Side-chain changes in a minibinder against a rhodanese domain-containing protein

The surface that the binder covered on this rhodanese domain-containing protein took in the target's N-terminal segment, a glutamine-bearing loop, a short helix and the C-terminal tail. The binder, 92 residues long, met it with its first and third helices. None of these designs was made or assayed, and all structures and binding outcomes are predictions.

Target sequence: MTTIGTLQRLSAASLSKLLLAAQEATAAGDPTIAVIDVRDDDYIGGHIKGSVNVPSRTLDAMLPTLVRQLQDKETVVFHCALSQQRGPAAALRYIRERERILSANKKAARPETDGAGADPGEGAAAKEQKVFVLDRGFVGWQEAYGTDERLTEDYRKELWEGGY

Starting binder: DEAARERLKDEFWAAFRDYLGLLALVEELKARRGAGDEYRDRLIREFRRRFRRFERQFERLEEEQKRFPSRIFKYARDELRDNIKFIRRGLA

In silico complex, binder last:
């Protein structure tokens, strides 16, 4: 069972490599990695290029939609400013909602039958998805990659240099 | 001044790492509830030692943060305070 303490964390360096590799794979179509930034009023000073802001205050309402929109992603990364509360909570809520939706779909596709064997390996297997929290959040990210325009968008260097 | 600010940032990151370690111990102790073995007793002693150290660490950081008021430091302080309360309620 996944808990806040057992969530997988990804360093900024590792995420940067994944994002750069995804940019190079343009011939493969849509990228297989998604970054979800759950900052609220503190969604300022830039963001990871290509990330989607889903403010943590709206997350409960957005979870079912988010699970469906991200179903084809191999990797999903959540973060907030520090990745200490909102980011980890969002990742856990997403994992739990995805499990609920996948379980419900399995029931609907395979109603209870006497004697019928389920074939767990054939055809309709759910795609494996890795869910991470970006360690140290956007605060940590911008220290390493804030000025890298391949990886960070709308960066406000003066905000961060001022000791925000 | 700037070096001190950077050291404080590192200390807050380390404190959060320590919190995650304490949370893992709490989960292990919950999984062994009802077991009366020597391993569980060692985990309890380890948890008590680390939690006391963590509380003293937080007290120090809370005091030092006052010298560097910033939105990020205040947020980190408040989150750690909540984490301490969460651990205490989980043990009650």
């Amino acid at each position: 069972m996944t808990t806040i303490g057992t969530l997988q964390r990804l360093s900024a360096a590792s995420l940067s490599k994944l994002l750069l590799a995804a940019q190079e794979a343009t011939a493969a179509g849509d990228p297989t990695i998604a970054v979800i930034d759950v900052r609220d009023d503190d969604y300022i000073g830039g963001h990871i290029k290509g990330s989607v802001n889903v403010p943590s205050r709206t997350l409960d309402a957005m979870l079912p939609t988010l699970v469906r929109q991200l179903q084809d992603k191999e990797t999903v990364v959540f973060h907030c400013a520090l990745s200490q509360q909102r980011g980890p909570a969002a990742a856990l809520r997403y994992i739990r909602e995805r499990e609920r939706i996948l379980s419900a779909n399995k029931k609907a596709a395979r109603p209870e039958t006497d004697g019928a064997g389920a074939d767990p390996g054939e055809g309709a297997a759910a795609k494996e998805q890795k869910v991470f929290v970006l360690d140290r959040g956007f605060v940590g990210w911008q220290e390493a990659y804030g000025t890298d325009e391949r990886l960070t968008e709308d960066y406000r260097k003066e905000l961060w240099e001022g000791g925000y | 001044d700037e070096a001190a600010r950077e050291r404080l940032k590192d200390e807050f990151w380390a404190a959060f790492r320590d919190y995650l370690g304490l949370l893992a111990l709490v989960e292990e102790l919950k999984a062994r509830r009802g077991a009366g073995d020597e391993y569980r007793d060692r985990l309890i002693r380890e948890f008590r030692r680390r939690f006391r150290r963590f509380e003293r660490q937080f007290e120090r950081l809370e005091e030092e943060q006052k010298r560097f008021p910033s939105r990020i430091f205040k947020y980190a302080r408040d989150e750690l305070r909540d984490n301490i309360k969460f651990i205490r309620r989980g043990l009650a």

The first design combined F16L, A24V and Y75D. The binder's Phe16 had rested against the target's Arg9 and Gln84, Ala24 had no regular partner, and Tyr75 had touched the target's Leu82 and hydrogen-bonded to its Arg86. The variant was predicted to lose much of its affinity, and no reliable complex emerged. Removing two aromatic rings together may have cost too much packing.

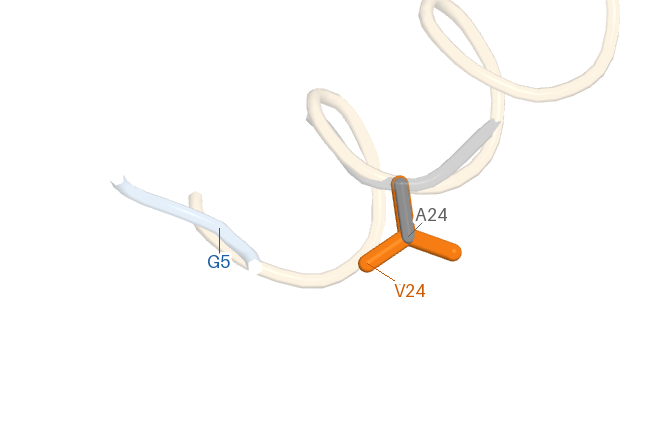
A24V, overlaid on the earlier pose near target Gly5; in all close-ups the old side chain is gray, the new one orange and target residues blue. In every panel, a dashed line is a polar contact in that particular model; some don't hold up in repeat predictions, and the text doesn't count them.

Y75D, A76M and E79D were then made in the starting binder. Besides the Tyr75 contacts, these put at stake Ala76, which grazed the target's Leu82 and Gln84, and Glu79, which hydrogen-bonded to Gln84 and touched Gln85. The model marked this as probably a far better binder, and it became the best design so far. Met76 lay against Leu82, while Asp79 touched both glutamines and made a backbone hydrogen bond with Gln85. Asp75 sat near the target's like-charged Asp42, so the gain more plausibly came from methionine's longer nonpolar reach or the shorter acid at 79, although neither was isolated.

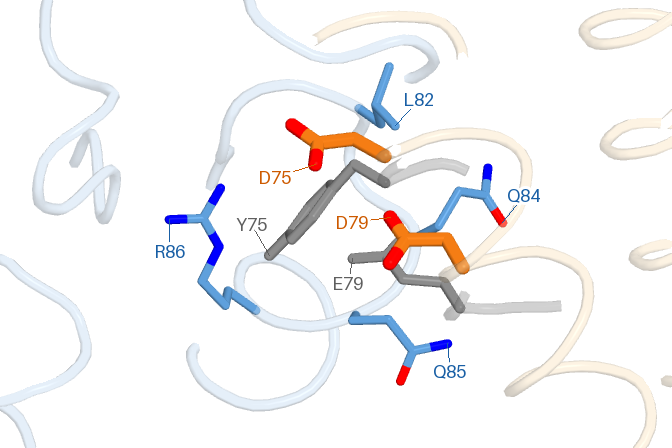
E79D and Y75D with target Leu82, Gln84, Gln85 and Arg86.

Next came F16Y, D79W and F86Y. The binder's Phe16 had contacted target Gln84, Asp79 both glutamines, and Phe86 target Ile4. On this prediction, the changes would make binding far weaker. The binder could not be placed with confidence; tryptophan may have crowded the glutamine loop, or the added hydroxyls may have suited their surroundings poorly.

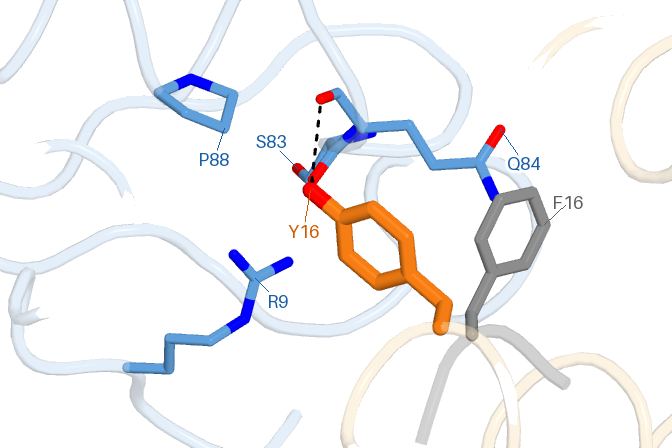
F16Y with target Arg9, Ser83, Gln84 and Pro88.

I72L and N83Y altered the binder's third helix, where Ile72 had leaned on the target's Trp160 and Tyr164 and Asn83 had hydrogen-bonded to Gln84 and Gln85. With these changes, the complex was expected to form far less readily. Leu72 touched Val139, Gly163 and Tyr164 instead, and Tyr83 bonded only to the Gln84 backbone. Although new hydrogen bonds appeared nearby, the binder's Arg71 lost its backbone bond to Tyr164. A small amide bridging both glutamines may have fitted better than a long phenol.

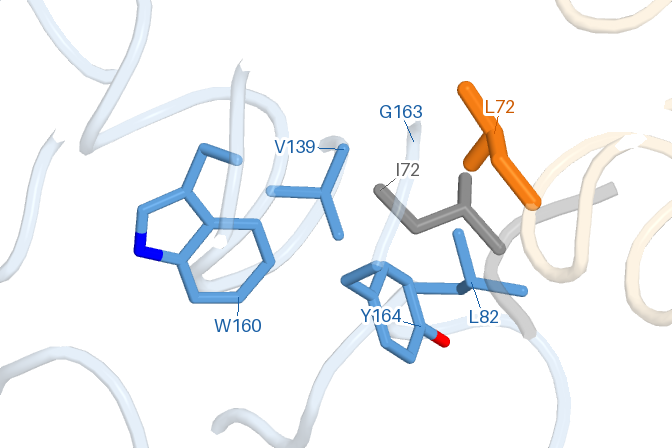
I72L with target Leu82, Val139, Trp160, Gly163 and Tyr164.

Another design carried W13E, S70F and R71Y. The binder's Trp13 had covered the target's Leu82, Arg136 and Val139, Ser70 had brushed the tail, and Arg71 had held Tyr164 by packing and a backbone bond. In the model, this looked like a much worse binder than the best design so far, with no dependable pose. Putting a charge in place of a broad ring over nonpolar side chains was a plausible cause, though not a separable one.

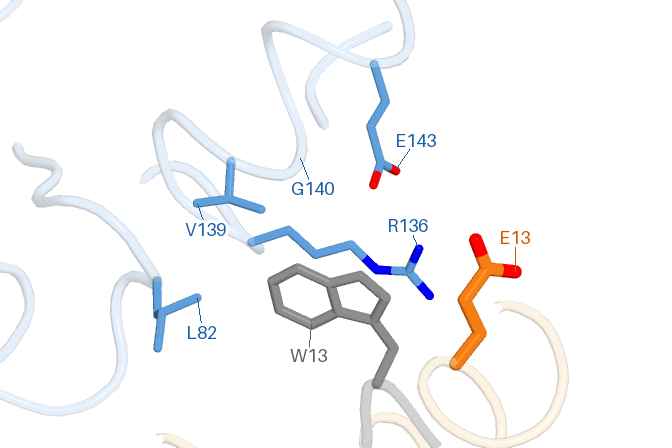
W13E, overlaid on the earlier pose, with target Leu82, Arg136, Val139, Gly140 and Glu143.

L20W and L25Q both lay in the binder's first helix. Leu20 had touched only the target's Arg9, and Leu25 had no lasting contact. The variant was predicted to gain affinity and became the best design so far, retaining Asp75, Met76 and Asp79. Trp20 spread across the target's Ile4, Arg9, Gln84 and Pro88 and hydrogen-bonded to Gln84, while Gln25 stayed clear of the target. An indole offers both a wide face and a hydrogen-bond donor, which probably suited this mixed patch, although W20 was never introduced alone.

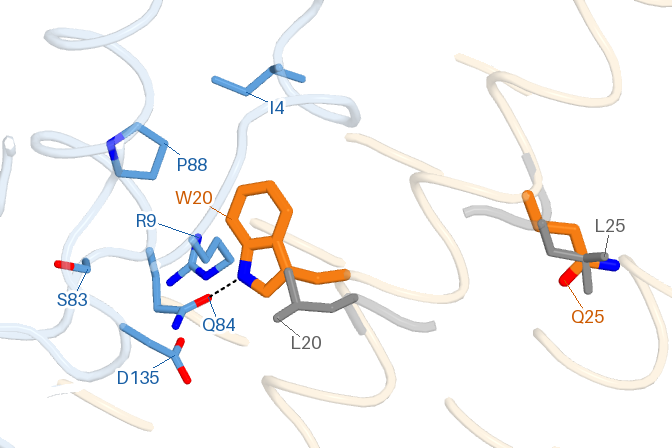
L20W and L25Q, with target Ile4, Arg9, Ser83, Gln84, Pro88 and Asp135.

On this new background, F16L and A24V were joined with N83Y. The binder's Phe16 had met target Gln84, Ala24 had skimmed Gly5, and Asn83 had bonded to both glutamines. The prediction was of a much worse binder. Leu16 still reached Gln84 and Val24 pressed on Gly5, but Tyr83 engaged only Gln84. The binder's Leu23 left Gly5 and its Phe86 left Ile4, suggesting a looser hold on the target's N-terminal helix.

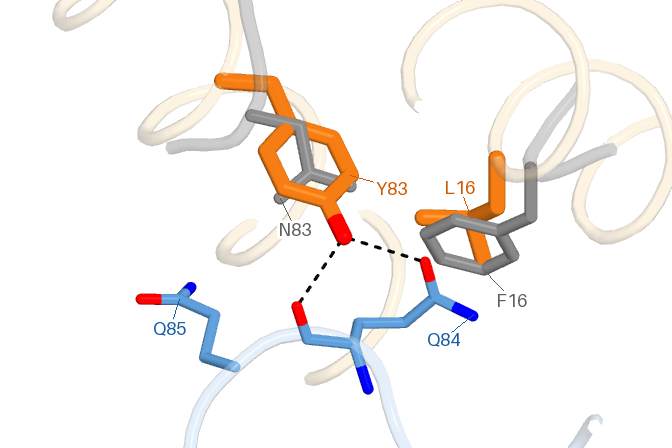
N83Y and F16L with target Gln84 and Gln85.

F16L and A24V were also combined with R53A, which removed a second-helix arginine that had no consistent target contact. On this prediction, binding would be weaker. Leu16 and Val24 touched what their predecessors had, but the binder lost the Trp20 hydrogen bond to Gln84, Asp79's packing on Gln85 and Phe86's on Ile4. The Phe16 ring may have helped to seat neighbouring Trp20.

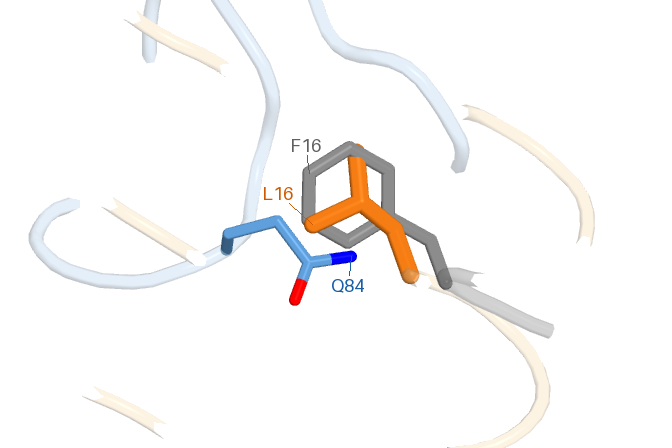
F16L beside target Gln84.

Of F58Y, D79E and K85A, only the middle change affected a contact residue: the binder's Asp79 had lain against the target's Leu82, Gln84 and Gln85. The complex was expected to form less readily. Glu79 kept those partners, but the binder's Asn83 lost its bond to Gln84 and Leu23 its contact with Ile4. The longer acid may have disturbed the loop, though the two changes away from the interface could also have contributed.

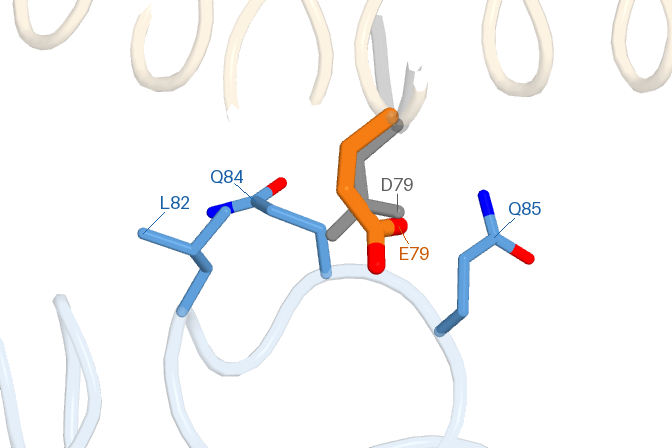
D79E with target Leu82, Gln84 and Gln85.

S70L and N83Y replaced a binder loop serine that just reached target Gly163 and the asparagine bonded to both glutamines. The modelled variant looked far worse than the best design so far. Leu70 remained marginal, and Tyr83 touched both glutamines but hydrogen-bonded only to Gln84. Despite gains elsewhere, the binder's Phe86 left Ile4, perhaps displaced by the bulky tyrosine one turn away.

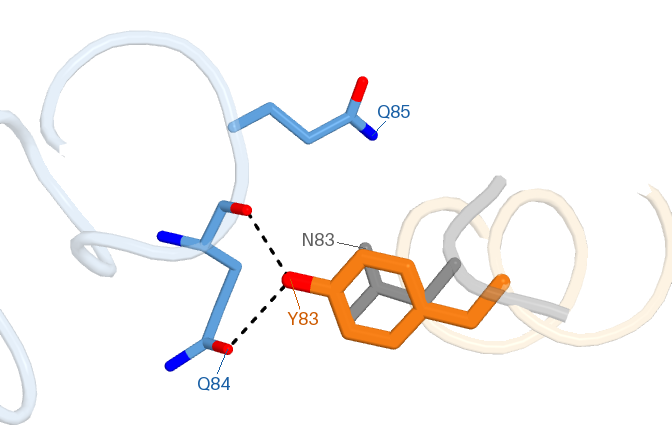
N83Y with target Gln84 and Gln85.

N83Y was next paired with D10E, at a binder aspartate that had no regular partner. The variant was predicted to lose affinity. Glu10 formed a salt bridge with the target's Arg136, but Tyr83 again bonded only to Gln84, and the binder's Leu23 and Phe86 both let go of Ile4. The loss was milder than in the other Tyr83 designs, so the salt bridge may have offered partial compensation.

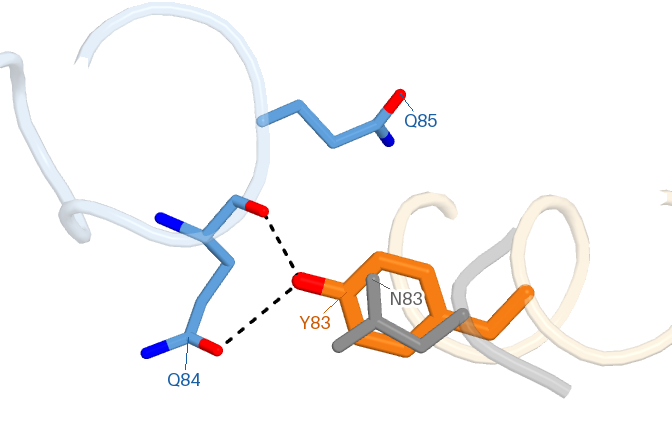
N83Y, from the design with D10E, beside target Gln84 and Gln85.

L23Q, I72V and D79Q changed binder residues that had touched, respectively, the target's Ile4 and Gly5, its Tyr164, and its Leu82 and both glutamines. The model rated this as probably a worse binder. Val72 reached Trp160 as well as Tyr164, but Gln79 gave up Gln85, and neither Gln23 nor Phe86 met Ile4. A polar amide was presumably a poor substitute for leucine beside that isoleucine.

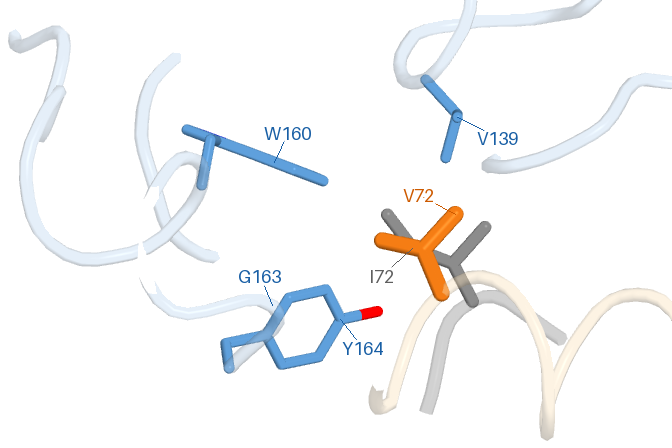
I72V with target Val139, Trp160, Gly163 and Tyr164.

K9I, I72F and N83G acted on the binder's Lys9, salt-bridged to target Glu143, on Ile72 against Tyr164, and on Asn83 at the glutamines. On this prediction, binding would be far weaker, and no credible arrangement was found. Isoleucine cannot form the salt bridge, and glycine lacks the amide and tends to destabilize helices, so several causes were possible.

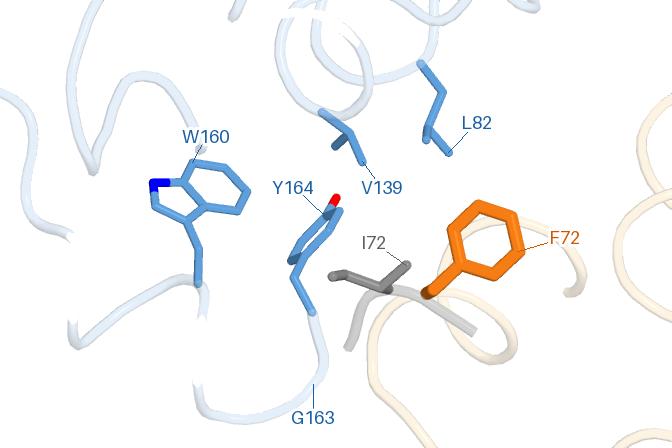
I72F with target Leu82, Val139, Trp160, Gly163 and Tyr164.

K9R, F16S and I72L revisited the binder's contacts with the target's Glu143, Gln84 and Tyr164. The complex was expected to form far less readily. Arg9 on the binder preserved the salt bridge and Leu72 added contacts with Val139 and Gly163, whereas Ser16 scarcely reached Gln84. The missing ring was the most evident cost, although both Leu72 designs fared badly.

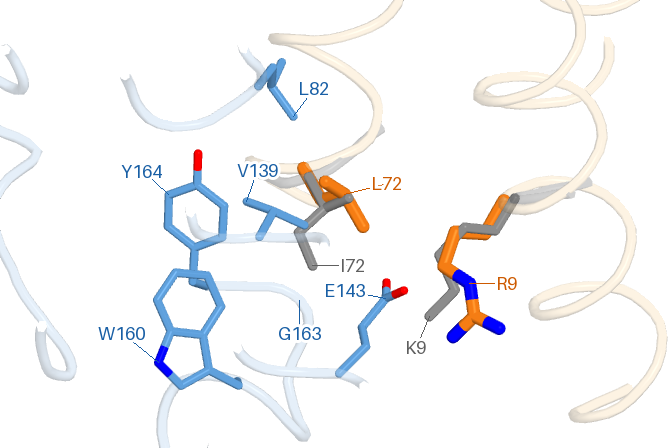
I72L and K9R with target Leu82, Val139, Glu143, Trp160, Gly163 and Tyr164.

I72Y, D75E and D79P fell along the binder's third helix. Ile72 had rested on target Tyr164, Asp75 had lightly touched Leu82 and Tyr164, and Asp79 had met Leu82 and the glutamines. The variant looked, by prediction, like a much worse binder, and its position on the target was unresolved. Proline probably disrupted the helix, and a ring at 72 may have been too bulky.

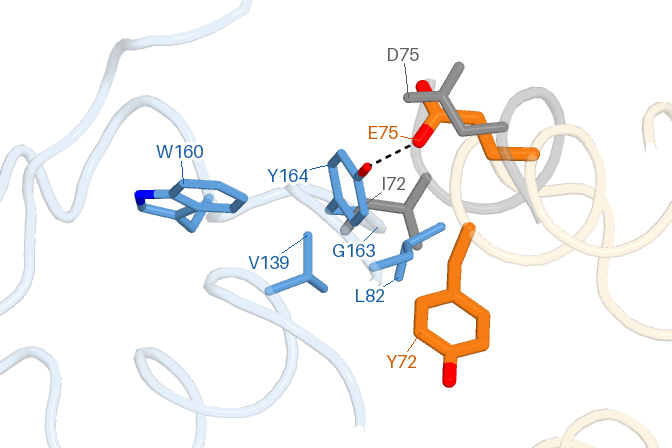
I72Y and D75E with target Leu82, Val139, Trp160, Gly163 and Tyr164.

The best design overall carried L20W, L25Q, Y75D, A76M and E79D. It had a confidently modelled interface and was predicted to bind far better than the starting binder.

Final binder: DEAARERLKDEFWAAFRDYWGLLAQVEELKARRGAGDEYRDRLIREFRRRFRRFERQFERLEEEQKRFPSRIFKDMRDDLRDNIKFIRRGLA

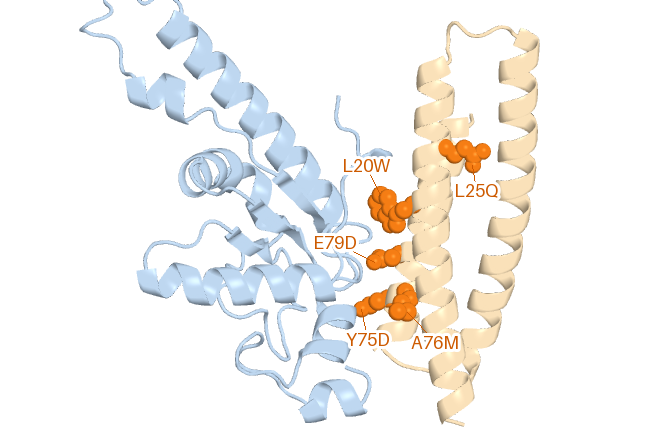
The whole final complex, with the target pale blue, the binder pale orange and side chains that differ from the start as orange spheres.

Because changes always came in groups, the preferences at single positions remain inferences. On the binder's first helix, the predictions favored a positive charge at 9 for the target's Glu143, tryptophan at 13 over Leu82, Arg136 and Val139, phenylalanine at 16 beside Gln84, and tryptophan at 20 spanning Ile4, Arg9, Gln84 and Pro88. Nonpolar Leu23 and Phe86 on the binder together covered target Ile4, a contact often eroded in poorer designs. On the third helix, the predictions favored Arg71 and Ile72 against the target's tail, methionine at 76 on Leu82, and the short polar Asp79 and Asn83 at the glutamine loop. They argued against replacing Phe16, placing rings at 72, 79 or 83, and putting proline or glycine within the third helix. Extra hydrogen bonds or a new salt bridge did not rescue designs that had disturbed the existing contacts.